Side chain swaps in a nanobody against a bacterial Fido domain protein

The surface covered by the nanobody was mostly helical, with a tryptophan and several aliphatic side chains lying among charged and polar ones. It belonged to a bacterial Fido domain-containing protein, of which the sequence here may be a single domain. None of the nanobodies was made or assayed, so all structures and binding effects are computed.

Target sequence: MNWITIEELILIHEWVIKETGGVHGITNPGGLESALTRPFTTFKGQGLFPDLWSKVAALIHSLVSFHPFADGNKRTALVAADVWSVAFLQGQKGACPL

Starting nanobody: QVQLVETGGGLVQTGGSLRLSCKASGRNFVVLTTGWFRQAPGKERDFVAKIIRLFGSTTYADSVKGRFTISRDNASNMVYLLMNNLKPEDTAVYYCAAEVLRFGGKSFPRGYDYWGQGTQVTVSS

The predicted pose of the binder on its target:
């Protein structure tokens, strides 16, 4: 299963600021990288976030908590979660009714 | 491949109403924004209205504000344009368009990437 890349997340953020307003920019690049890697953290040899829903929740929480962007962190988190959920559902089904 | 299909166009008298529908089909993309545009004979394509899927926020051209309503039905994945108090100047081919982010792609959304074939709306006096 493909996960959201850092480039995709930056593109989502730029779109969010363009469409809904705010300040462009990355103020905590380490936090951005950490937010993308945290859903795959292991504890005692097991994934801490074992399913899609928990991985998406971890991503949202990390983007809100780490504030990697100057503005629009919550909005970006919501769009990223939506993009990933749509891609997962389309990849899990043989035929999308959309 | 992504397809957009408009329905609901037709002939209507001045002051009348129509509801246009837009259905998107396809794979491996996320529709961020759905918009309606129109093109009268001999004129360029003009913006009418847009809706941001996730946030539900809407934007309207000044010429249609208060008369047209864009909405989205999450259950059917349909976008609608309800056109009330129609005027002869609203006569045009109406196009549905989608701004997308293709999953796994490198392209930034730079406007509307996908367009329907259009539906004719004719408002008679």
């Amino acid at each position: 299963m493909n996960w959201i890349t850092i480039e995709e997340l930056i593109l989502i953020h730029e779109w969010v600021i363009k469409e809904t307003g705010g300040v462009h920019g990355i103020t905590n690049p380490g936090g951005l990288e950490s937010a993308l890697t945290r859903p795959f953290t292991t504890f005692k040899g097991q994934g801490l976030f074992p399913d899609l829903w928990s991985k998406v929740a971890a991503l949202i929480h990390s983007l809100v908590s780490f504030h990697p962007f100057a503005d629009g962190n919550k909005r970006t988190a919501l769009v990223a979660a939506d993009v990933w959920s749509v891609a997962f559902l389309q990849g899990q089904k043989g035929a999308c009714p959309l | 491949q992504v397809q957009l299909v408009e329905t609901g166009g037709g002939l209507v008298q001045t002051g009348g109403s129509l509801r246009l529908s837009c259905k998107a089909s396809g794979r491996n993309f996320v529709v961020l924004t759905t918009g309606w545009f129109r093109q009268a004979p001999g004129k360029e394509r003009d913006f009418v209205a847009k809706i941001i899927r996730l946030f539900g926020s809407t934007t309207y051209a000044d010429s249609v504000k208060g008369r047209f309503t864009i909405s989205r039905d999450n259950a059917s994945n349909m976008v609608y344009l309800l056109m009330n108090n129609l005027k002869p100047e609203d006569t045009a081919v109406y196009y549905c368009a989608a701004e997308v982010l293709r999953f796994g792609g490198k392209s930034f959304p730079r406007g509307y990437d996908y367009w329907g074939q259009g539906t004719q709306v004719t408002v008679s006096s």

Numbering runs sequentially along each chain and follows no antibody scheme. Each step altered the parent sequence, meaning the best design so far, and was compared with it. Swapped residues always belong to the binder, and the residues they touched belong to the target.

Step 1 combined p.Gly26Pro in CDR1 with p.Ile52Asn in CDR2. Gly26 had grazed target Gln90, and Ile52 had rested on Trp15. The pair was predicted to be neutral, and the parent sequence stayed. In a shifted pose, Pro26 had no lasting contact, while Asn52 kept Trp15 and hydrogen-bonded to Glu19, perhaps offsetting the loss of a hydrophobic side chain.

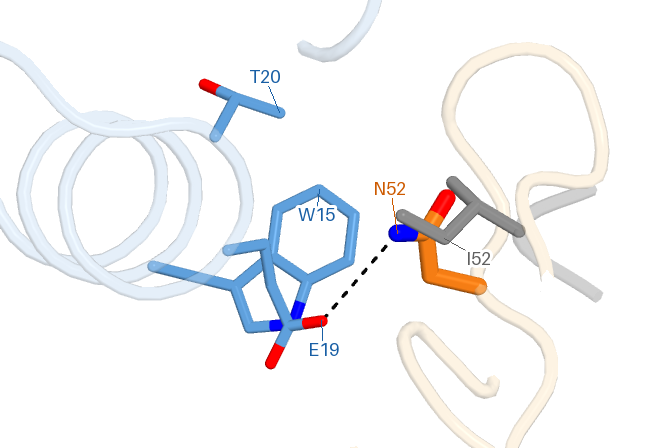
The swap p.Ile52Asn beside target Trp15, Glu19 and Thr20, with the old side chain gray, the new one orange and target residues blue. In every panel, a dashed line is a polar contact in that particular model; the discussion ignores those that don't recur across predictions.

Step 2 paired p.Ile52Phe, against target Trp15, with p.Glu99Ser in CDR3. Glu99 had hydrogen-bonded to Trp15 and formed a salt bridge with Lys18, despite lying near the like-charged Glu19. The result was a large predicted loss. The variant could not be placed reliably, so crowding by the ring and loss of the salt bridge were only candidate explanations.

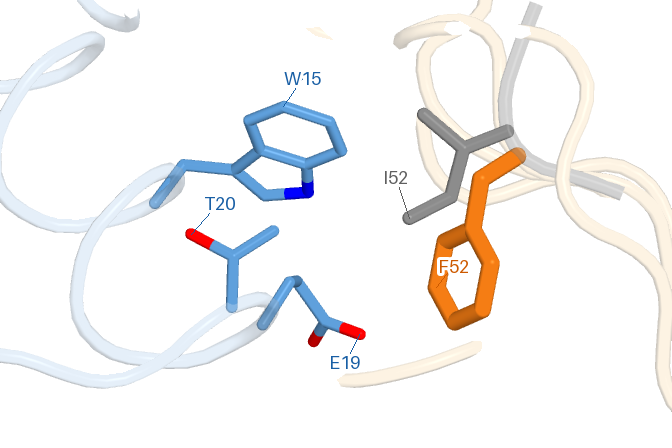
The swap p.Ile52Phe near target Trp15, Glu19 and Thr20.

Step 3 made p.Ile52Tyr and p.Phe55Leu in CDR2, where Ile52 had met target Trp15 and Phe55 had covered Thr20, Arg75 and Val79. The modelled interaction got much weaker, and no dependable binding mode emerged. Tyrosine may have been too bulky, or leucine too small to replace the ring.

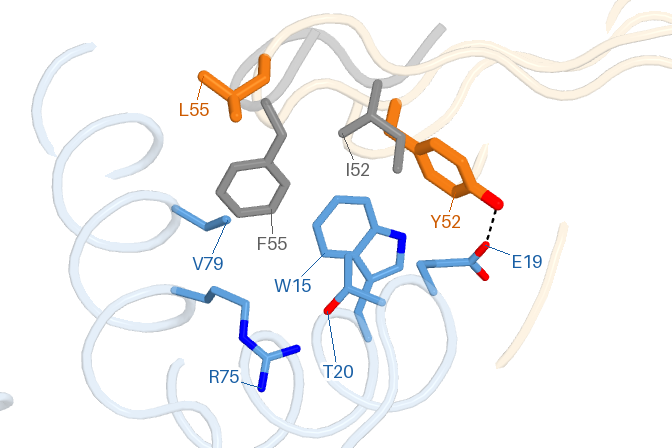
The swaps p.Ile52Tyr and p.Phe55Leu with target Trp15, Glu19, Thr20, Arg75 and Val79.

Step 4 brought p.Asn28Ser and p.Phe29Tyr to CDR1. The backbone of Asn28 had hydrogen-bonded to target Gln90, and Phe29 had brushed Val86 and Gln90. The prediction was about level, and neither swap was kept. Both new residues bonded to Gln90 through their backbones, and Tyr29 reached Cys96. Main-chain bonds need no particular side chain, which may explain the tolerance.

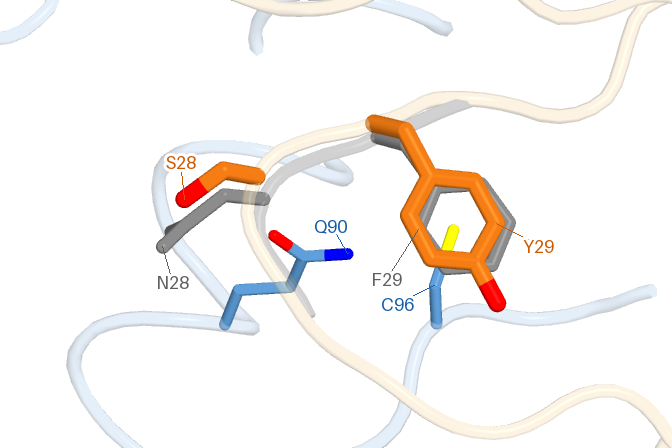
The swaps p.Phe29Tyr and p.Asn28Ser beside target Gln90 and Cys96.

Step 5 tried p.Phe103Ile and p.Gly104Asp in CDR3. Phe103 had lain against target Trp84 and Ala87, and the Gly104 backbone had bonded to Glu8. Predicted binding was essentially unchanged, so the parent sequence stood. The pose moved, with Ile103 on Val86 and Ala87 and Asp104 making no stable contact. Binder Phe108 took over Ile12 from Leu101, suggesting that the loop could compensate by rearranging.

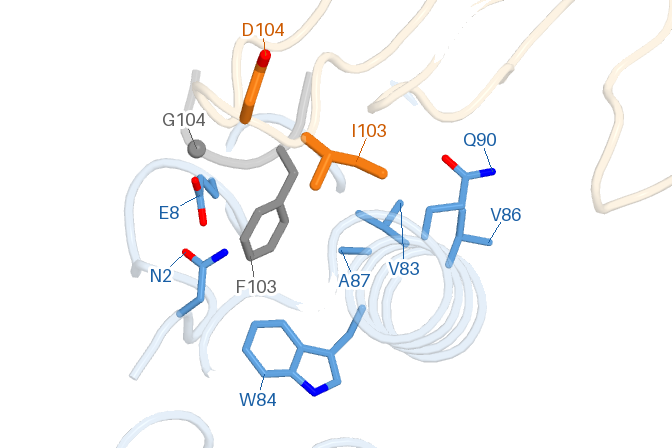
The swaps p.Phe103Ile and p.Gly104Asp with target residues including Glu8, Trp84, Val86 and Ala87.

Step 6 joined p.Ile52Thr, at the contact with target Trp15, to p.Leu101Pro, at the CDR3 contact with Ile12. This was a far poorer predicted binder, with no trustworthy placement. Both swaps removed hydrophobic surface, and proline may also have distorted the loop.

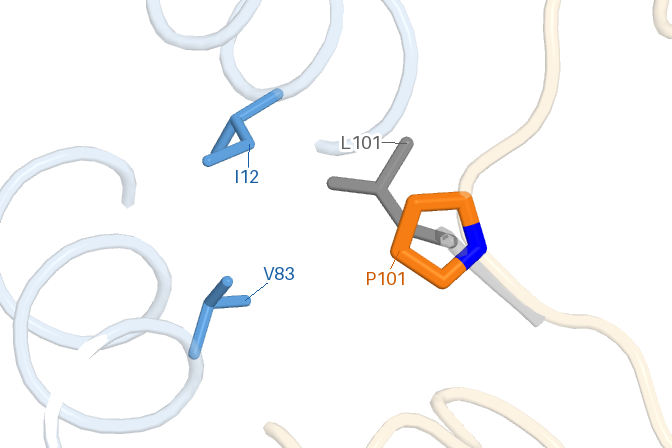
The swap p.Leu101Pro near target Ile12 and Val83, with the variant laid onto the parent's pose.

In step 7, p.Leu32Trp replaced a CDR1 residue touching target Trp15, and p.Arg53Asn replaced the CDR2 salt-bridge partner of Asp82. The variant came out far behind in the prediction, and its pose was uncertain. An oversized ring, a missing positive charge or both could have been responsible.

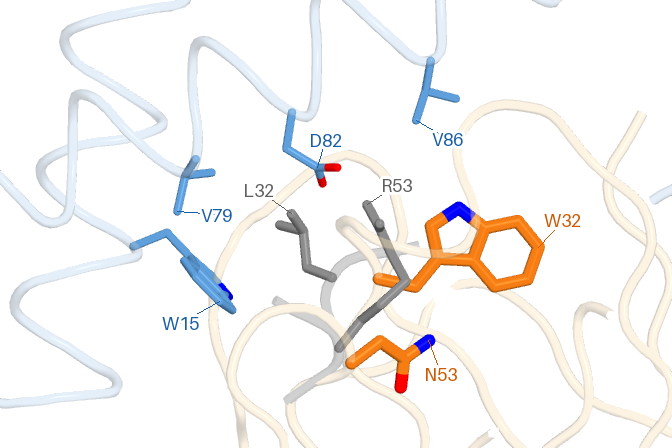
The swaps p.Leu32Trp and p.Arg53Asn, overlaid on the parent's pose near target Trp15, Val79, Asp82 and Val86.

Step 8 combined p.Leu54Gly with p.Phe103Ile. Leu54 in CDR2 had sat against target Leu78, Val79 and Asp82, and Phe103 against Trp84 and Ala87. The pair was predicted to be strongly deleterious and gave no credible complex. Since Ile103 had been tolerated in step 5, albeit with a different companion, suspicion fell on the missing side chain at 54.

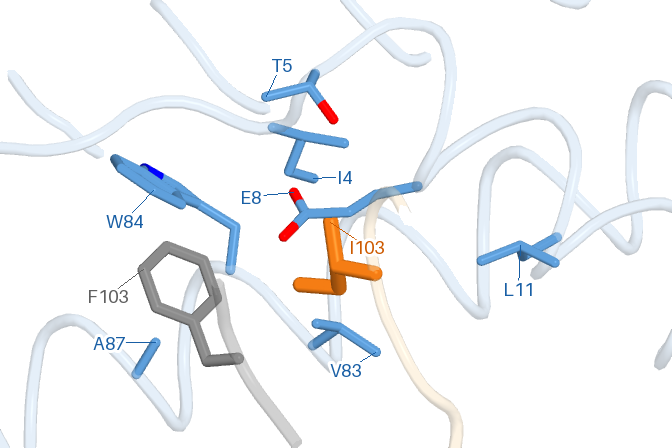
The swap p.Phe103Ile, superimposed on the parent's pose near target residues including Val83, Trp84 and Ala87.

Step 9 made just p.Ile52Glu, at the residue resting on target Trp15. The modelled interaction became far weaker, and no pose could be trusted. A carboxylate here would lie close to Glu19, so repulsion was a likely cause, particularly as uncharged asparagine had been tolerated.

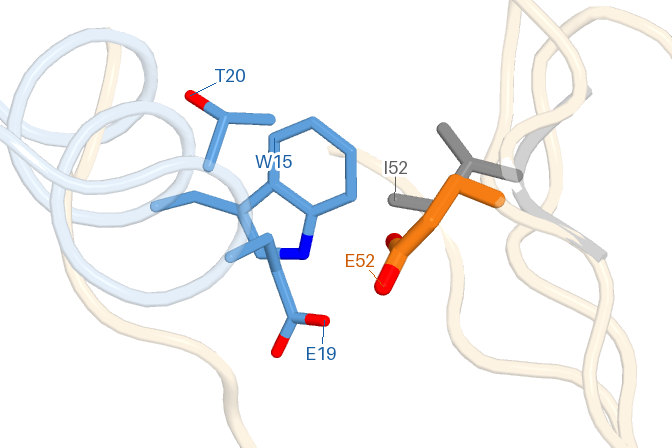
The swap p.Ile52Glu, laid onto the parent's pose beside target Trp15, Glu19 and Thr20.

Step 10 introduced p.Leu54Glu and p.Glu99Arg. Leu54 had touched target Leu78, Val79 and Asp82, while Glu99 had bonded to Trp15 and Lys18. A large predicted loss followed, with the binding mode unresolved. Each swap plausibly put like charges together, Glu54 by Asp82 and Arg99 by Lys18.

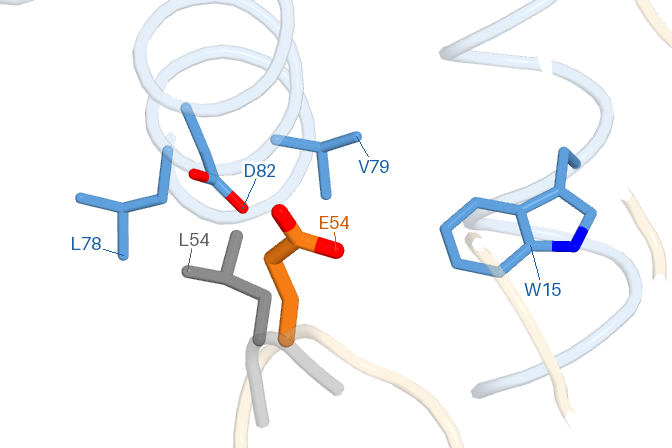
The swap p.Leu54Glu with target Trp15, Leu78, Val79 and Asp82.

Step 11 made p.Gly26Ala, at the faint contact with target Gln90, and p.Leu54Thr, over Leu78, Val79 and Asp82. The variant came out ahead in the prediction and became the parent sequence. Ala26 formed a backbone hydrogen bond to Gln90, while Thr54 kept Leu78 and Val79 and hydrogen-bonded to Asp82. Threonine's methyl and hydroxyl seemed to suit this partly greasy, partly acidic spot, although neither swap was tried alone.

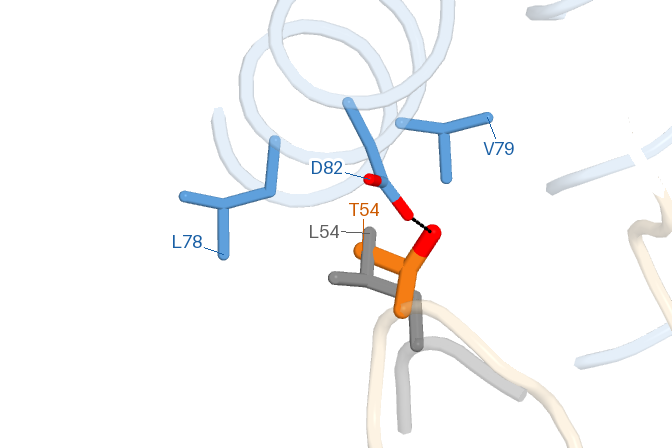
The swap p.Leu54Thr against target Leu78, Val79 and Asp82.

Step 12 was the single swap p.Lys50Met, at a CDR2 residue that had formed a salt bridge with target Glu19. It was predicted to be deleterious. Met50 found no steady partner, and because methionine is similar in length to lysine, the missing charge probably explained the loss.

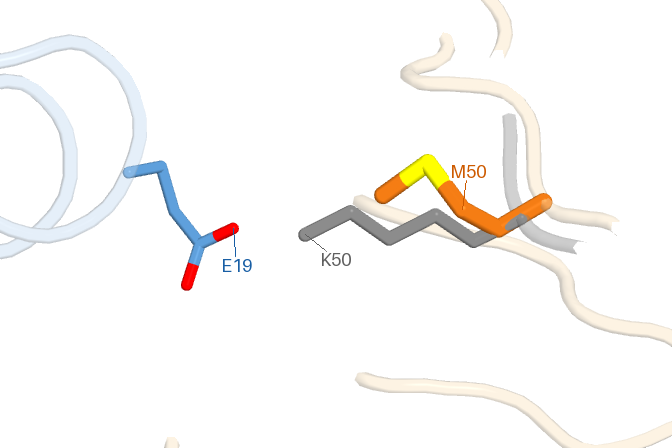
The swap p.Lys50Met opposite target Glu19.

Step 13 paired p.Phe55Asn with p.Ser107Ala in CDR3. Phe55 by then covered target Thr20, Arg75, Leu78 and Val79, whereas Ser107 only skimmed Leu11. The modelled interaction got weaker. Asn55 lost steady hold of the target and Ala107 remained marginal, which pointed to the absent ring as the likelier cause.

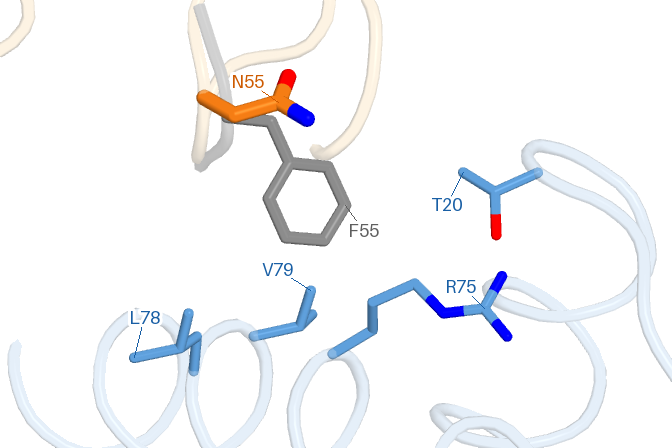
The swap p.Phe55Asn near target Thr20, Arg75, Leu78 and Val79.

Step 14 tried p.Leu101Asp and p.Phe103Tyr. In the parent sequence, Leu101 had touched target Ile12 and Val83, and Phe103 had touched Val83, Val86, Ala87 and Gln90. The variant was a poorer predicted binder. Asp101 lay against the like-charged Glu8, while Tyr103 kept Ala87 and hydrogen-bonded to Gln90. Repulsion and lost hydrophobic contact may have outweighed the new bond.

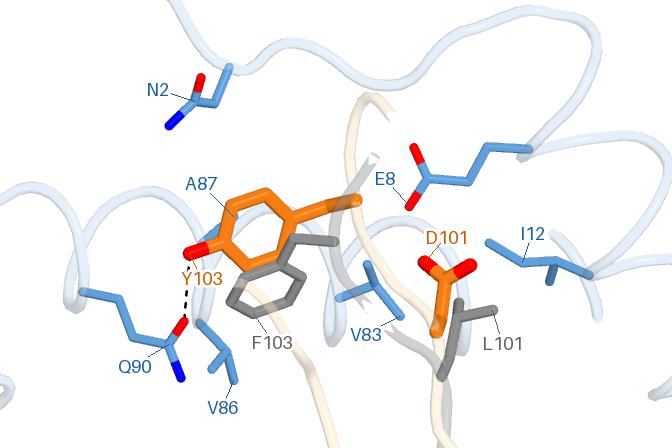
The swaps p.Phe103Tyr and p.Leu101Asp with target residues including Glu8, Ile12, Val83, Ala87 and Gln90.

Step 15 combined p.Leu32Val and p.Ile52Met. Leu32 had leaned on target Trp15, while Ile52 now only grazed Trp15 and Glu19. The pair came out behind in the prediction. Both new residues touched Trp15, and Met52 reached Thr20, but binder Glu99 lost its bonds to Trp15 and Lys18, and Leu101 left Val83. The cost may therefore have been indirect.

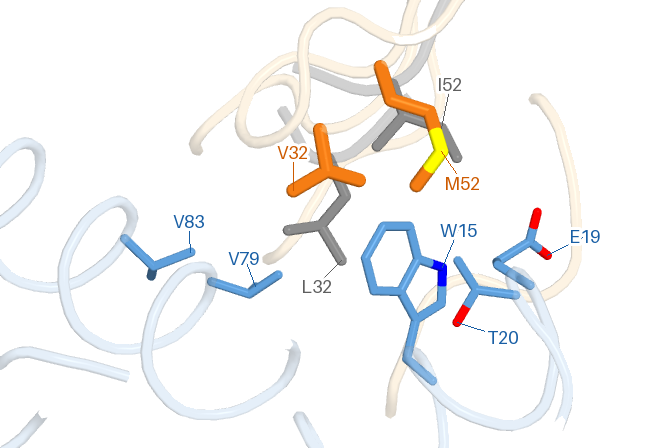
The swaps p.Ile52Met and p.Leu32Val with target Trp15, Glu19, Thr20, Val79 and Val83.

Step 16 made p.Phe55Glu alone, replacing the ring over target Thr20, Arg75, Leu78 and Val79. The outcome was a predicted loss. Glu55 made no lasting contact, even with Arg75 nearby, and binder Thr54 lost both Leu78 and its bond to Asp82. The ring apparently supported its neighbor as well as covering the target.

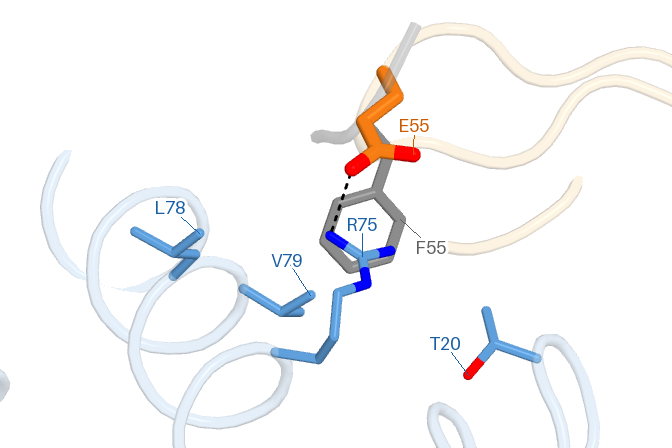
The swap p.Phe55Glu near target Thr20, Arg75, Leu78 and Val79.

Step 17 made p.Ile52Leu alone, where isoleucine had lightly touched target Trp15 and Glu19. The modelled interaction got stronger, and the swap entered the parent sequence. Leu52 settled against both residues. Binder Thr33 replaced Glu99 as a hydrogen-bond partner of Trp15, and Phe55 traded Leu78 for Trp15 and Val16. Leucine has the same volume as isoleucine but branches farther from the backbone, so shape probably made the difference.

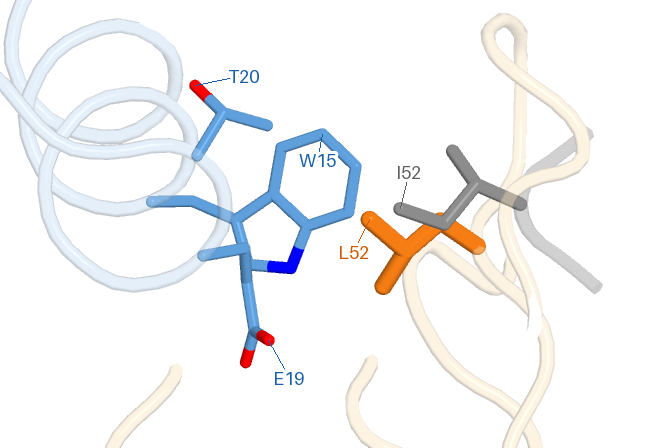
The swap p.Ile52Leu beside target Trp15, Glu19 and Thr20.

Step 18 introduced p.Asn28Gly and p.Phe29His, at residues whose backbones both now bonded to target Gln90. The pair was predicted to be beneficial and was kept. Those bonds persisted, while binder Phe103 gained Gln92 and Phe55 lost Val16. These contacts did not clearly explain the gain.

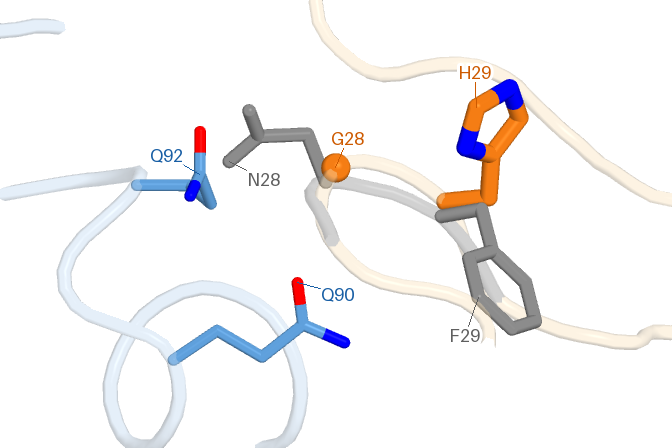
The swaps p.Phe29His and p.Asn28Gly near target Gln90 and Gln92.

The best design overall carried p.Gly26Ala, p.Asn28Gly, p.Phe29His, p.Ile52Leu and p.Leu54Thr. It was a far better predicted binder than the starting nanobody, and its interface was modelled with confidence.

Final nanobody: QVQLVETGGGLVQTGGSLRLSCKASARGHVVLTTGWFRQAPGKERDFVAKILRTFGSTTYADSVKGRFTISRDNASNMVYLLMNNLKPEDTAVYYCAAEVLRFGGKSFPRGYDYWGQGTQVTVSS

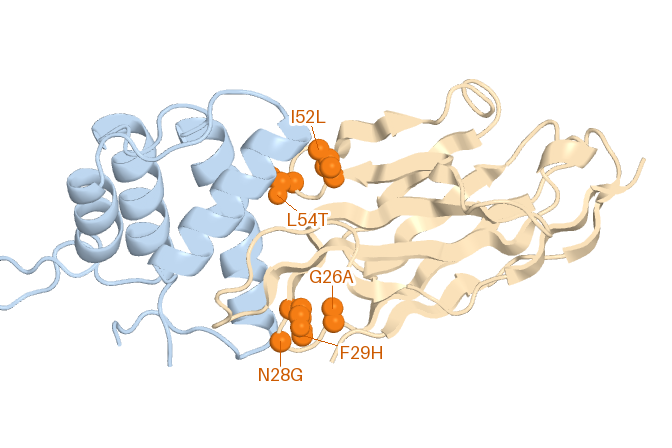
The whole final complex, with the target pale blue, the binder pale orange and the side chains that differ from the start as orange spheres.

Against this target, the predictions favored a close fit around Trp15, which binder Leu32, Thr33, Leu52 and Phe55 surrounded. The clearest preferences, each from a single swap, were for leucine at 52, a positive charge at 50 facing Glu19, and phenylalanine over glutamate at 55, above Thr20, Arg75 and Val79. With less certainty, they favored threonine at 54 for Leu78, Val79 and Asp82, a hydrophobic residue at 101 for Leu11 and Ile12, and keeping the salt bridges from binder Arg53 to Asp82 and from binder Glu99 to Lys18. CDR1 held target Gln90 through its backbone and accepted varied side chains, with Gly28 and His29 the best pair tried.

The predictions disfavored acidic side chains near the target's own acids, clearly at binder position 52 and probably at 54 and 101. Aromatic rings at 32 or 52, glycine at 54 and proline at 101 also looked best avoided, although each appeared only alongside another swap.